A nanobody against an HS6-type ribosomal protein

The surface we are looking at spans helices, strands and loops of the ribosomal protein HS6-type (S12/L30/L7a) from Oscillospiraceae. It offers a mixture of charged side chains, hydrophobic side chains and exposed backbone, and a nanobody of 113 residues covers it.

Here is the target: MSSNGKSGILSMSRKAGKIVMGMDMVKDACSLGNAKAVFTAADISEKSLKEVRYTCARYEVKLYALGMTMDEVALGLGKRVGVVAMTDAGFAKSCAKGLEEIVIDRNEFGI

And here is the starting nanobody: EVQLVESGGGVVQPGGSLRLSCVASRINYRLKTVAWYRQTPGNQRDWLATILSSGKAVYADSVKGRFTVSRDNAKNTVYLQMNSLRPEDTALYYCRDYNTGYWGQGTLVTVSS

Backbone model:
Amino acid sequence: MSSNGKSGILSMSRKAGKIVMGMDMVKDACSLGNAKAVFTAADISEKSLKEVRYTCARYEVKLYALGMTMDEVALGLGKRVGVVAMTDAGFAKSCAKGLEEIVIDRNEFGI
Amino acid sequence: EVQLVESGGGVVQPGGSLRLSCVASRINYRLKTVAWYRQTPGNQRDWLATILSSGKAVYADSVKGRFTVSRDNAKNTVYLQMNSLRPEDTALYYCRDYNTGYWGQGTLVTVSS
């Protein structure tokens, strides 16, 4: 499992309709209170990392590092994205298990 | 507040090597997931490599095979070993812990004859 990362849970969550993919959908899910946790790819761009950190800080959603590249994420999801959000608490907890939380200081953003 | 501090940059001939170091500005801050970036004037910072707390490393295709990221958790330090350097590797190099929101000043690498 550790060598494969989270590909299995990502695939299962997509099949179940419990994941949103890409920055715009993740921001929407966070603002609406539907995002239970957010996850980043290891090769996320600087701009996207700043944007998702702000979003998670503003809407108080936990953010985790997947330890997978966007290409590895695509193997599980069929789409190459730098961020995803689980919209189900059970899938969010399962996916977050064993991952490094990206802890955000809200003062960084003035909020 | 915690910033990461880059060092080890300098001037090197093509084909040469340099080893960059990344440490935290506060002694009690434990580095977690750390990524290396580089920037040329007028461009965005390009991602190069990421190393997780576990030691798992991933690389951009442009540096795969030439650059190696590593960590020494006892010294709370992350390294970027750069081999077979080319003129296009000339840039300001930054490290970033994903838990910090601030960029350091970077360390300049110049590859020229």

Everything said here about structures and binding comes from computational prediction, not measurement. Numbering runs sequentially along each chain, without an antibody scheme, and residues belong to the nanobody unless I assign them to the target.

At the outset, CDR1 meets target E100, CDR2 lies along the loops carrying target A42, G67 and E100, and CDR3 reaches target L49, R53 and I102. The framework joins in at target D43 and E46. This design is our first lead, and each mutant is made from the current lead and compared with it.

1. We begin in CDR3 with R96Y, Y98M and G101K, and the mutant ranks worse. In the lead, R96 and Y98 rest against target L49, Y98 also contacts target A42, R53 and I102, and G101 grazes target R53 and E108. The mutant cannot be placed reliably, so we have no new contacts to explain the loss.

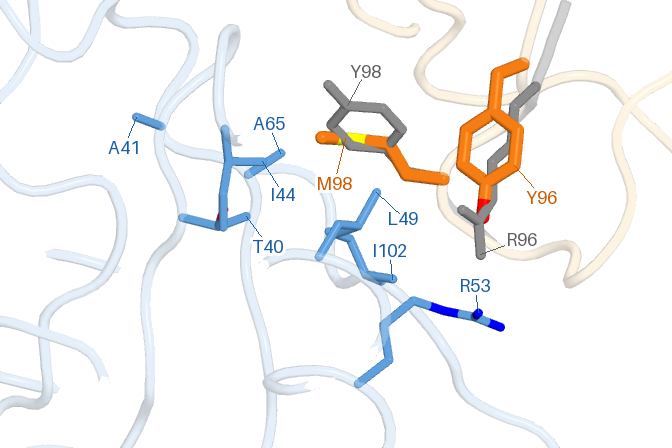
Y98M and R96Y near target L49, R53 and I102, with old side chains in gray, new ones in orange and target residues in blue. Only one of the repeated predictions is pictured each time, with dashes for its possible hydrogen bonds; some don't hold up in repeat predictions, and the text doesn't count them.

2. L52S, V58A and G101Y together give a large predicted loss. Two CDR2 side chains that lie against target G67 and T69 shrink, while a CDR3 glycine acquires a ring. Lost packing or crowding could be responsible, but no dependable complex emerges to tell us.

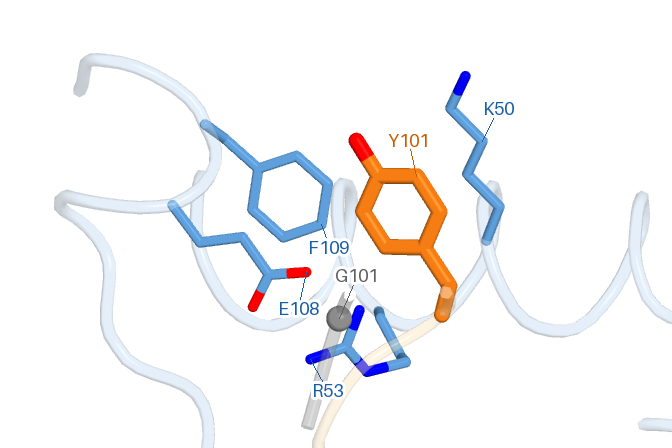
G101Y beside target K50, R53, E108 and F109.

3. V58F with S101 in place of glycine, G101S, ranks better and becomes the current lead. Where valine reaches only target T69, F58 covers target A42, G67 and T69. In CDR3, S101 makes a backbone hydrogen bond to target E108, which T100 and Y102 now engage too. These additions seem to outweigh losses that include the salt bridge from R45 to target E46, though we cannot credit either mutation alone.

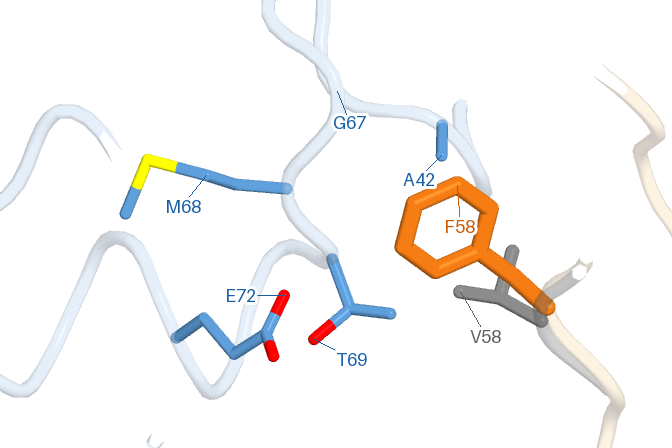
V58F with target A42, G67 and T69.

4. L52V and S53N, both in CDR2, are expected to reduce affinity sharply. Position 52 is marginal before and after, but S53 hydrogen-bonds to target E100 through backbone and side chain, whereas asparagine only brushes it. Those bonds are the likelier cost. T100 also loses its bond to target E108, although the R45 salt bridge returns.

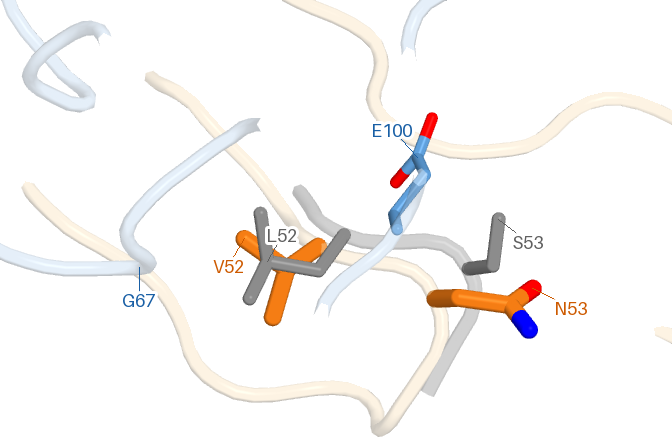
S53N and L52V next to target G67 and E100.

5. T100K leaves the ranking about level, and the lead stays. Threonine's hydrogen bond to target E108 gives way to glancing contacts, with no salt bridge from the lysine. Neighbouring N99 picks up contacts with target R53 and I102, which may compensate.

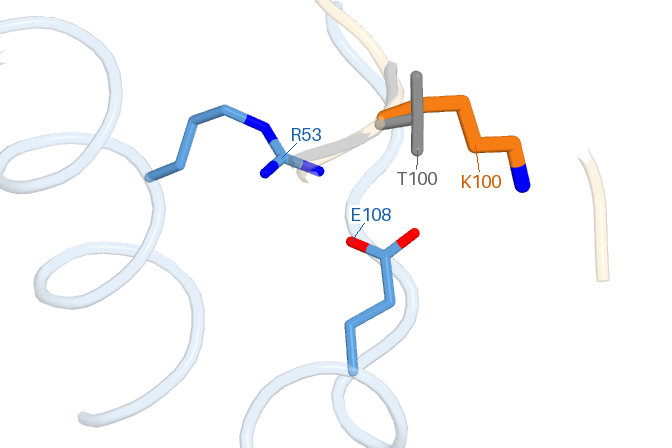
T100K with target R53 and E108.

6. With Y98L and S101G, the mutant ranks far worse. It removes the ring lying against target L49 and I102 and restores a flexible glycine near target E108, and its position on the target is uncertain. Since the starting design accommodates that glycine, suspicion falls on the missing ring.

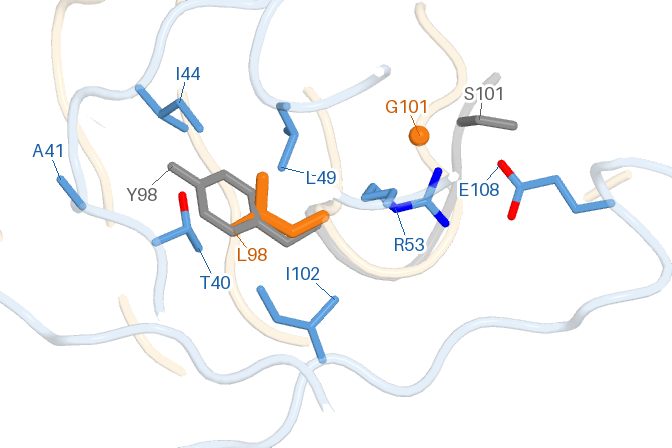
Y98L and S101G among target L49, R53, I102 and E108.

7. N99E plus S101N brings a steep predicted loss. In the lead, N99 hydrogen-bonds to the backbone of target V103, and S101 to target E108. Glutamate's side chain cannot donate such a bond, and it adds negative charge beside an acidic stretch. That is only a possible explanation, because the mutant has no trustworthy modelled arrangement.

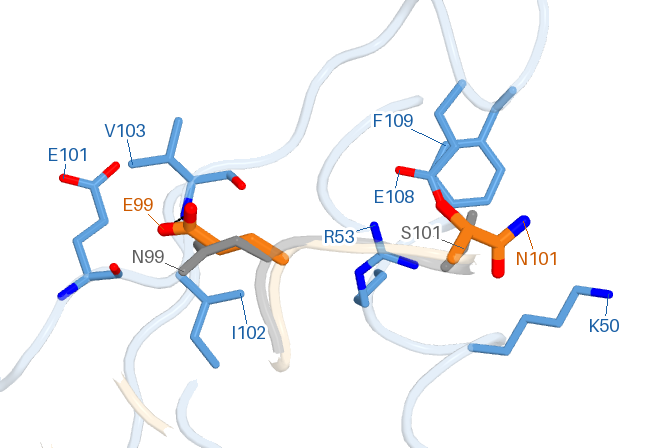
N99E and S101N near target E101, V103 and E108.

8. Now take T33N and Y102E, which rank far worse. The lead uses T33 to hydrogen-bond to target E100 and sets Y102 against target E108. A glutamate at 102 might repel that target carboxylate, but the mutant's docking is too uncertain to check.

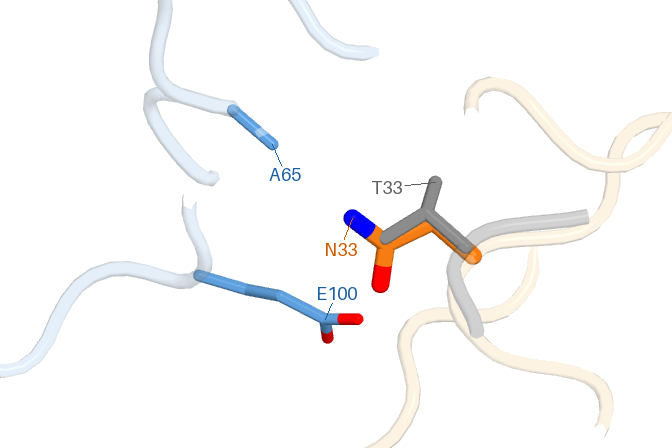
T33N beside target A65 and E100.

9. S53Y, K56R and R96S are expected to reduce affinity greatly. R56 forms a salt bridge with target E72, where lysine only skims target G67. However, position 53 gives up its bonds to target E100, position 96 leaves target L49, and T100 releases target E108. The new bridge apparently cannot pay for all that.

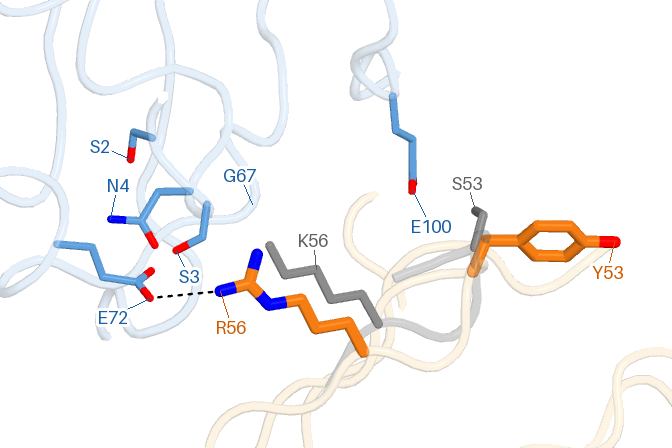
K56R and S53Y with target G67, E72 and E100.

10. K56L alone gives a predicted loss. Lysine's light touch on target G67 disappears, and leucine finds no lasting partner. R45 and N99 actually gain contacts, so the contacts do not readily explain this result.

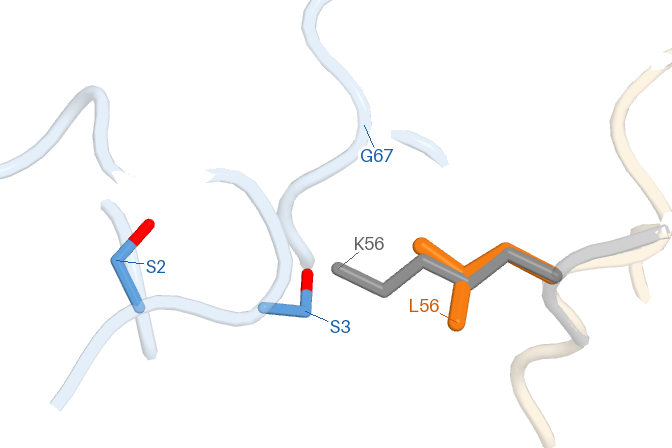
K56L near target S2, S3 and G67.

11. Y98F alone gives a predicted gain, and we carry it forward. Removing the hydroxyl costs a hydrogen bond to the backbone of target A42, but the ring keeps target L49 and I102 and adds target I44. K32, R45 and T50 gain packing, while S101 loses its backbone bond to target E108. I infer that this hydrophobic patch prefers a wholly nonpolar ring.

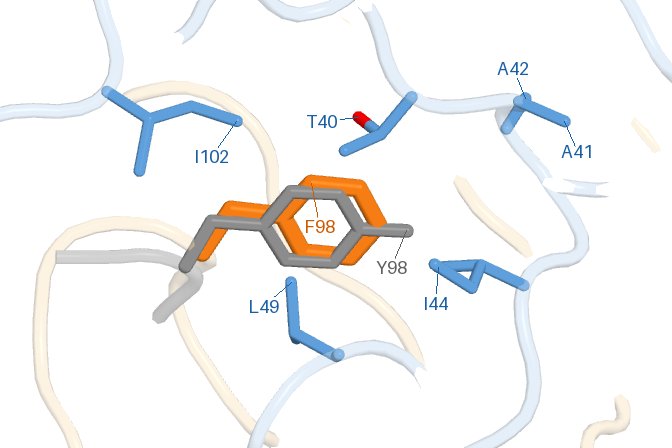
Y98F among target A42, I44, L49 and I102.

12. T33A, R96H and S101A are expected to enhance affinity, and all three enter the current lead. A33 keeps the backbone bond to target E100 while dropping the side-chain one. H96 has little contact with target L49, but probably eases the repulsion between R96 and target R53. A101 nestles against target E108 and bonds to it through the backbone. S53 and K56 also gain hydrogen bonds, as K32 and N99 loosen from target E100. We cannot separate the three contributions.

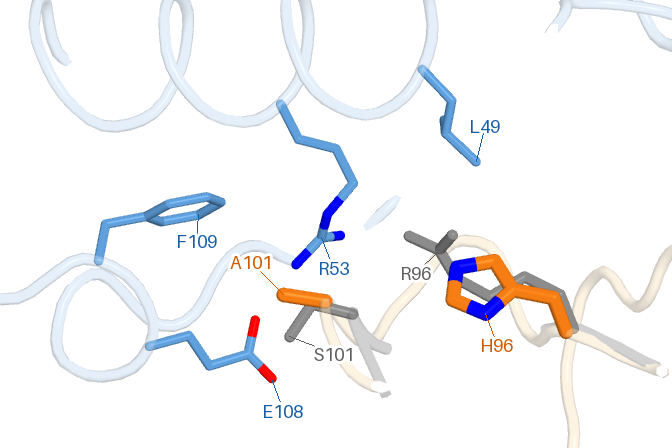
S101A and R96H with target L49, R53, E108 and F109.

13. K32H, in CDR1, ranks far worse. Lysine lies just within reach of target E100 and V103, and histidine retains only a faint contact with the glutamate. Losing positive charge near that acid may matter, but such small contact changes hardly account for so large a drop.

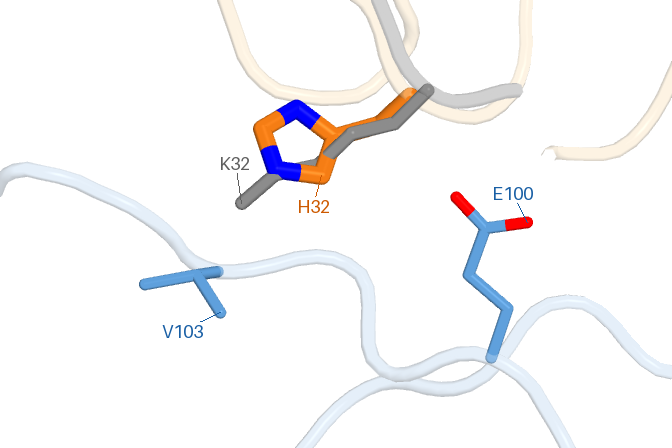
K32H beside target E100 and V103.

14. For F98A, we see a large predicted loss. Alanine cannot span target I44, L49 and I102 as the ring does, and the nanobody no longer settles convincingly on the target. This single mutation suggests that the ring anchors the interface.

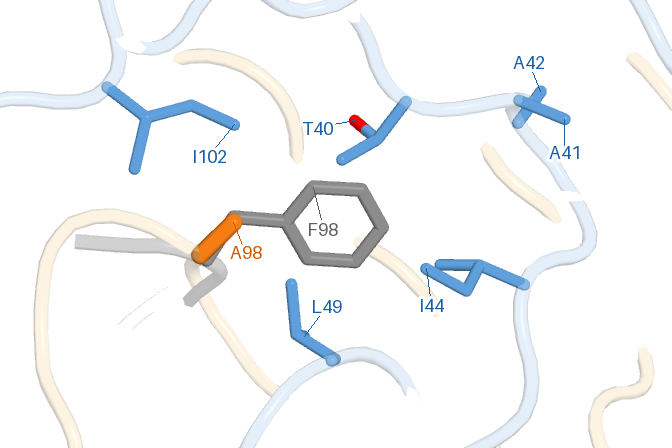
F98A facing target I44, L49 and I102.

15. The combination F58W, F98Y and N99M ranks far worse. It enlarges the ring over target A42, G67 and T69, returns the hydroxyl to 98, and removes the amide that bonds to target V103. Any of these could hurt, and without a reliable complex we cannot say which does.

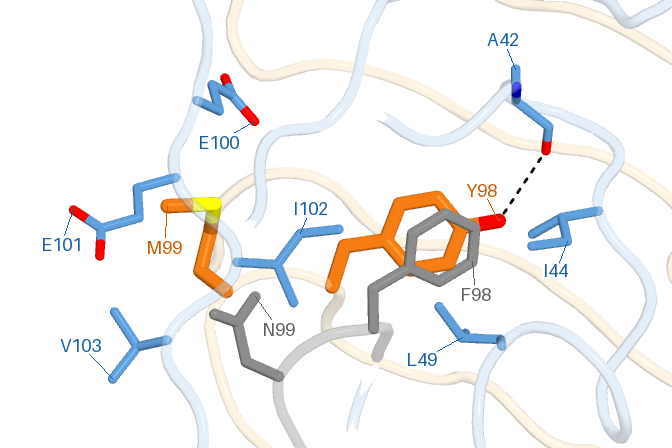
F98Y and N99M near target I44, L49, I102 and V103.

16. Y102S is expected to reduce affinity substantially. Tyrosine lies against target E108, whereas serine holds no consistent contact. Both carry a hydroxyl, so the broad ring is probably what counts here.

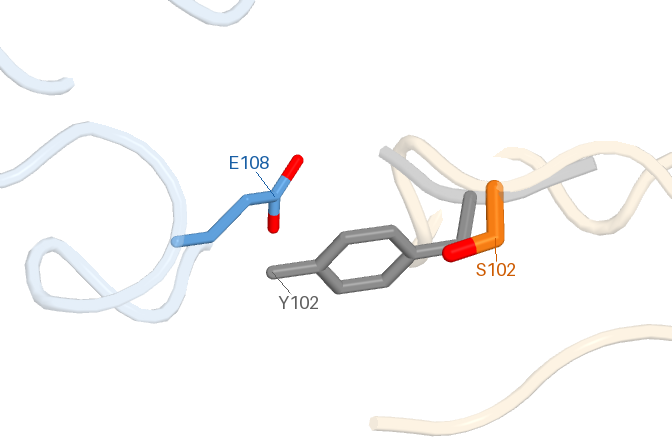
Y102S next to target E108.

17. F98Y, this time by itself, produces a large predicted loss. Tyrosine keeps the ring's contacts with target I44, L49 and I102 and recovers the hydrogen bond to target A42, so the contacts alone do not explain it. Perhaps burying the hydroxyl costs more than its bond returns, which would agree with mutant 11.

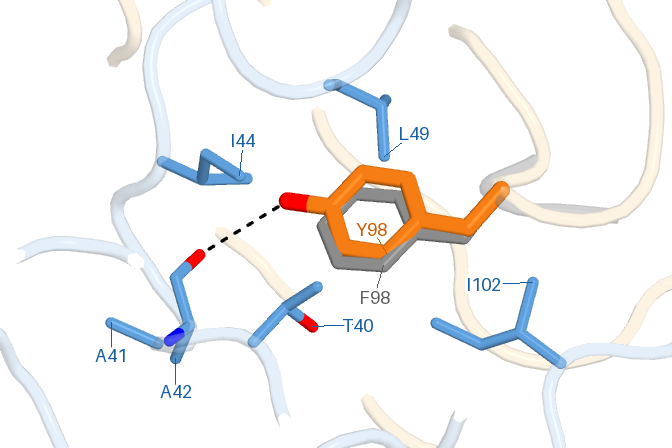
F98Y among target A42, I44, L49 and I102.

The best design overall is mutant 12, carrying T33A, V58F, R96H, Y98F and G101A relative to the start. It ranks far better than the starting nanobody, and its interface is predicted with confidence.

Here is its sequence: EVQLVESGGGVVQPGGSLRLSCVASRINYRLKAVAWYRQTPGNQRDWLATILSSGKAFYADSVKGRFTVSRDNAKNTVYLQMNSLRPEDTALYYCHDFNTAYWGQGTLVTVSS

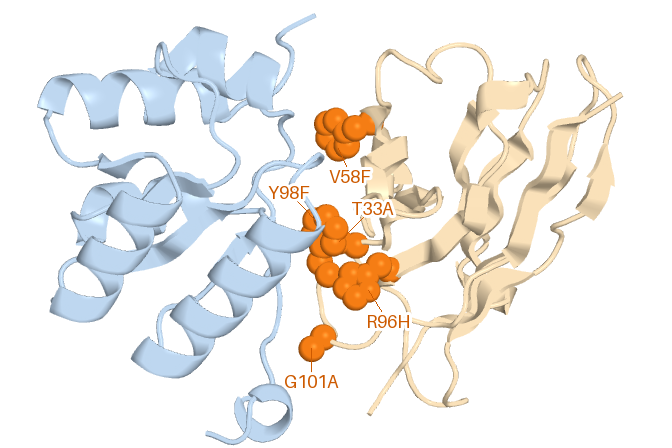
The whole final complex, with the target in pale blue, the nanobody in pale orange and side chains that differ from the start as orange spheres.

So what does this target want from a binder? The predictions favor phenylalanine at 98, against target I44, L49 and I102, and tyrosine at 102, against target E108. They also favor phenylalanine at 58, across target A42, G67 and T69, along with alanine at 33 and 101 and histidine at 96, although that evidence comes only from combined mutations.

Around the rings, the favored design keeps short polar side chains: S53 for target E100, N99 for the backbone of target V103, and T50 for the backbone of target A42. Lysine is preferred to histidine at 32 and to leucine at 56. Framework residues Y37, R45, W47 and W103 cover the target from A42 to E46, though no mutant tests them.

The predictions argue against shrinking the rings at 98 and 102, against a hydroxyl on the ring at 98 and, more tentatively, against larger residues at 53 or acidic ones at 99 and 102. On this surface, an extra hydrogen bond or salt bridge does not by itself promise a predicted gain.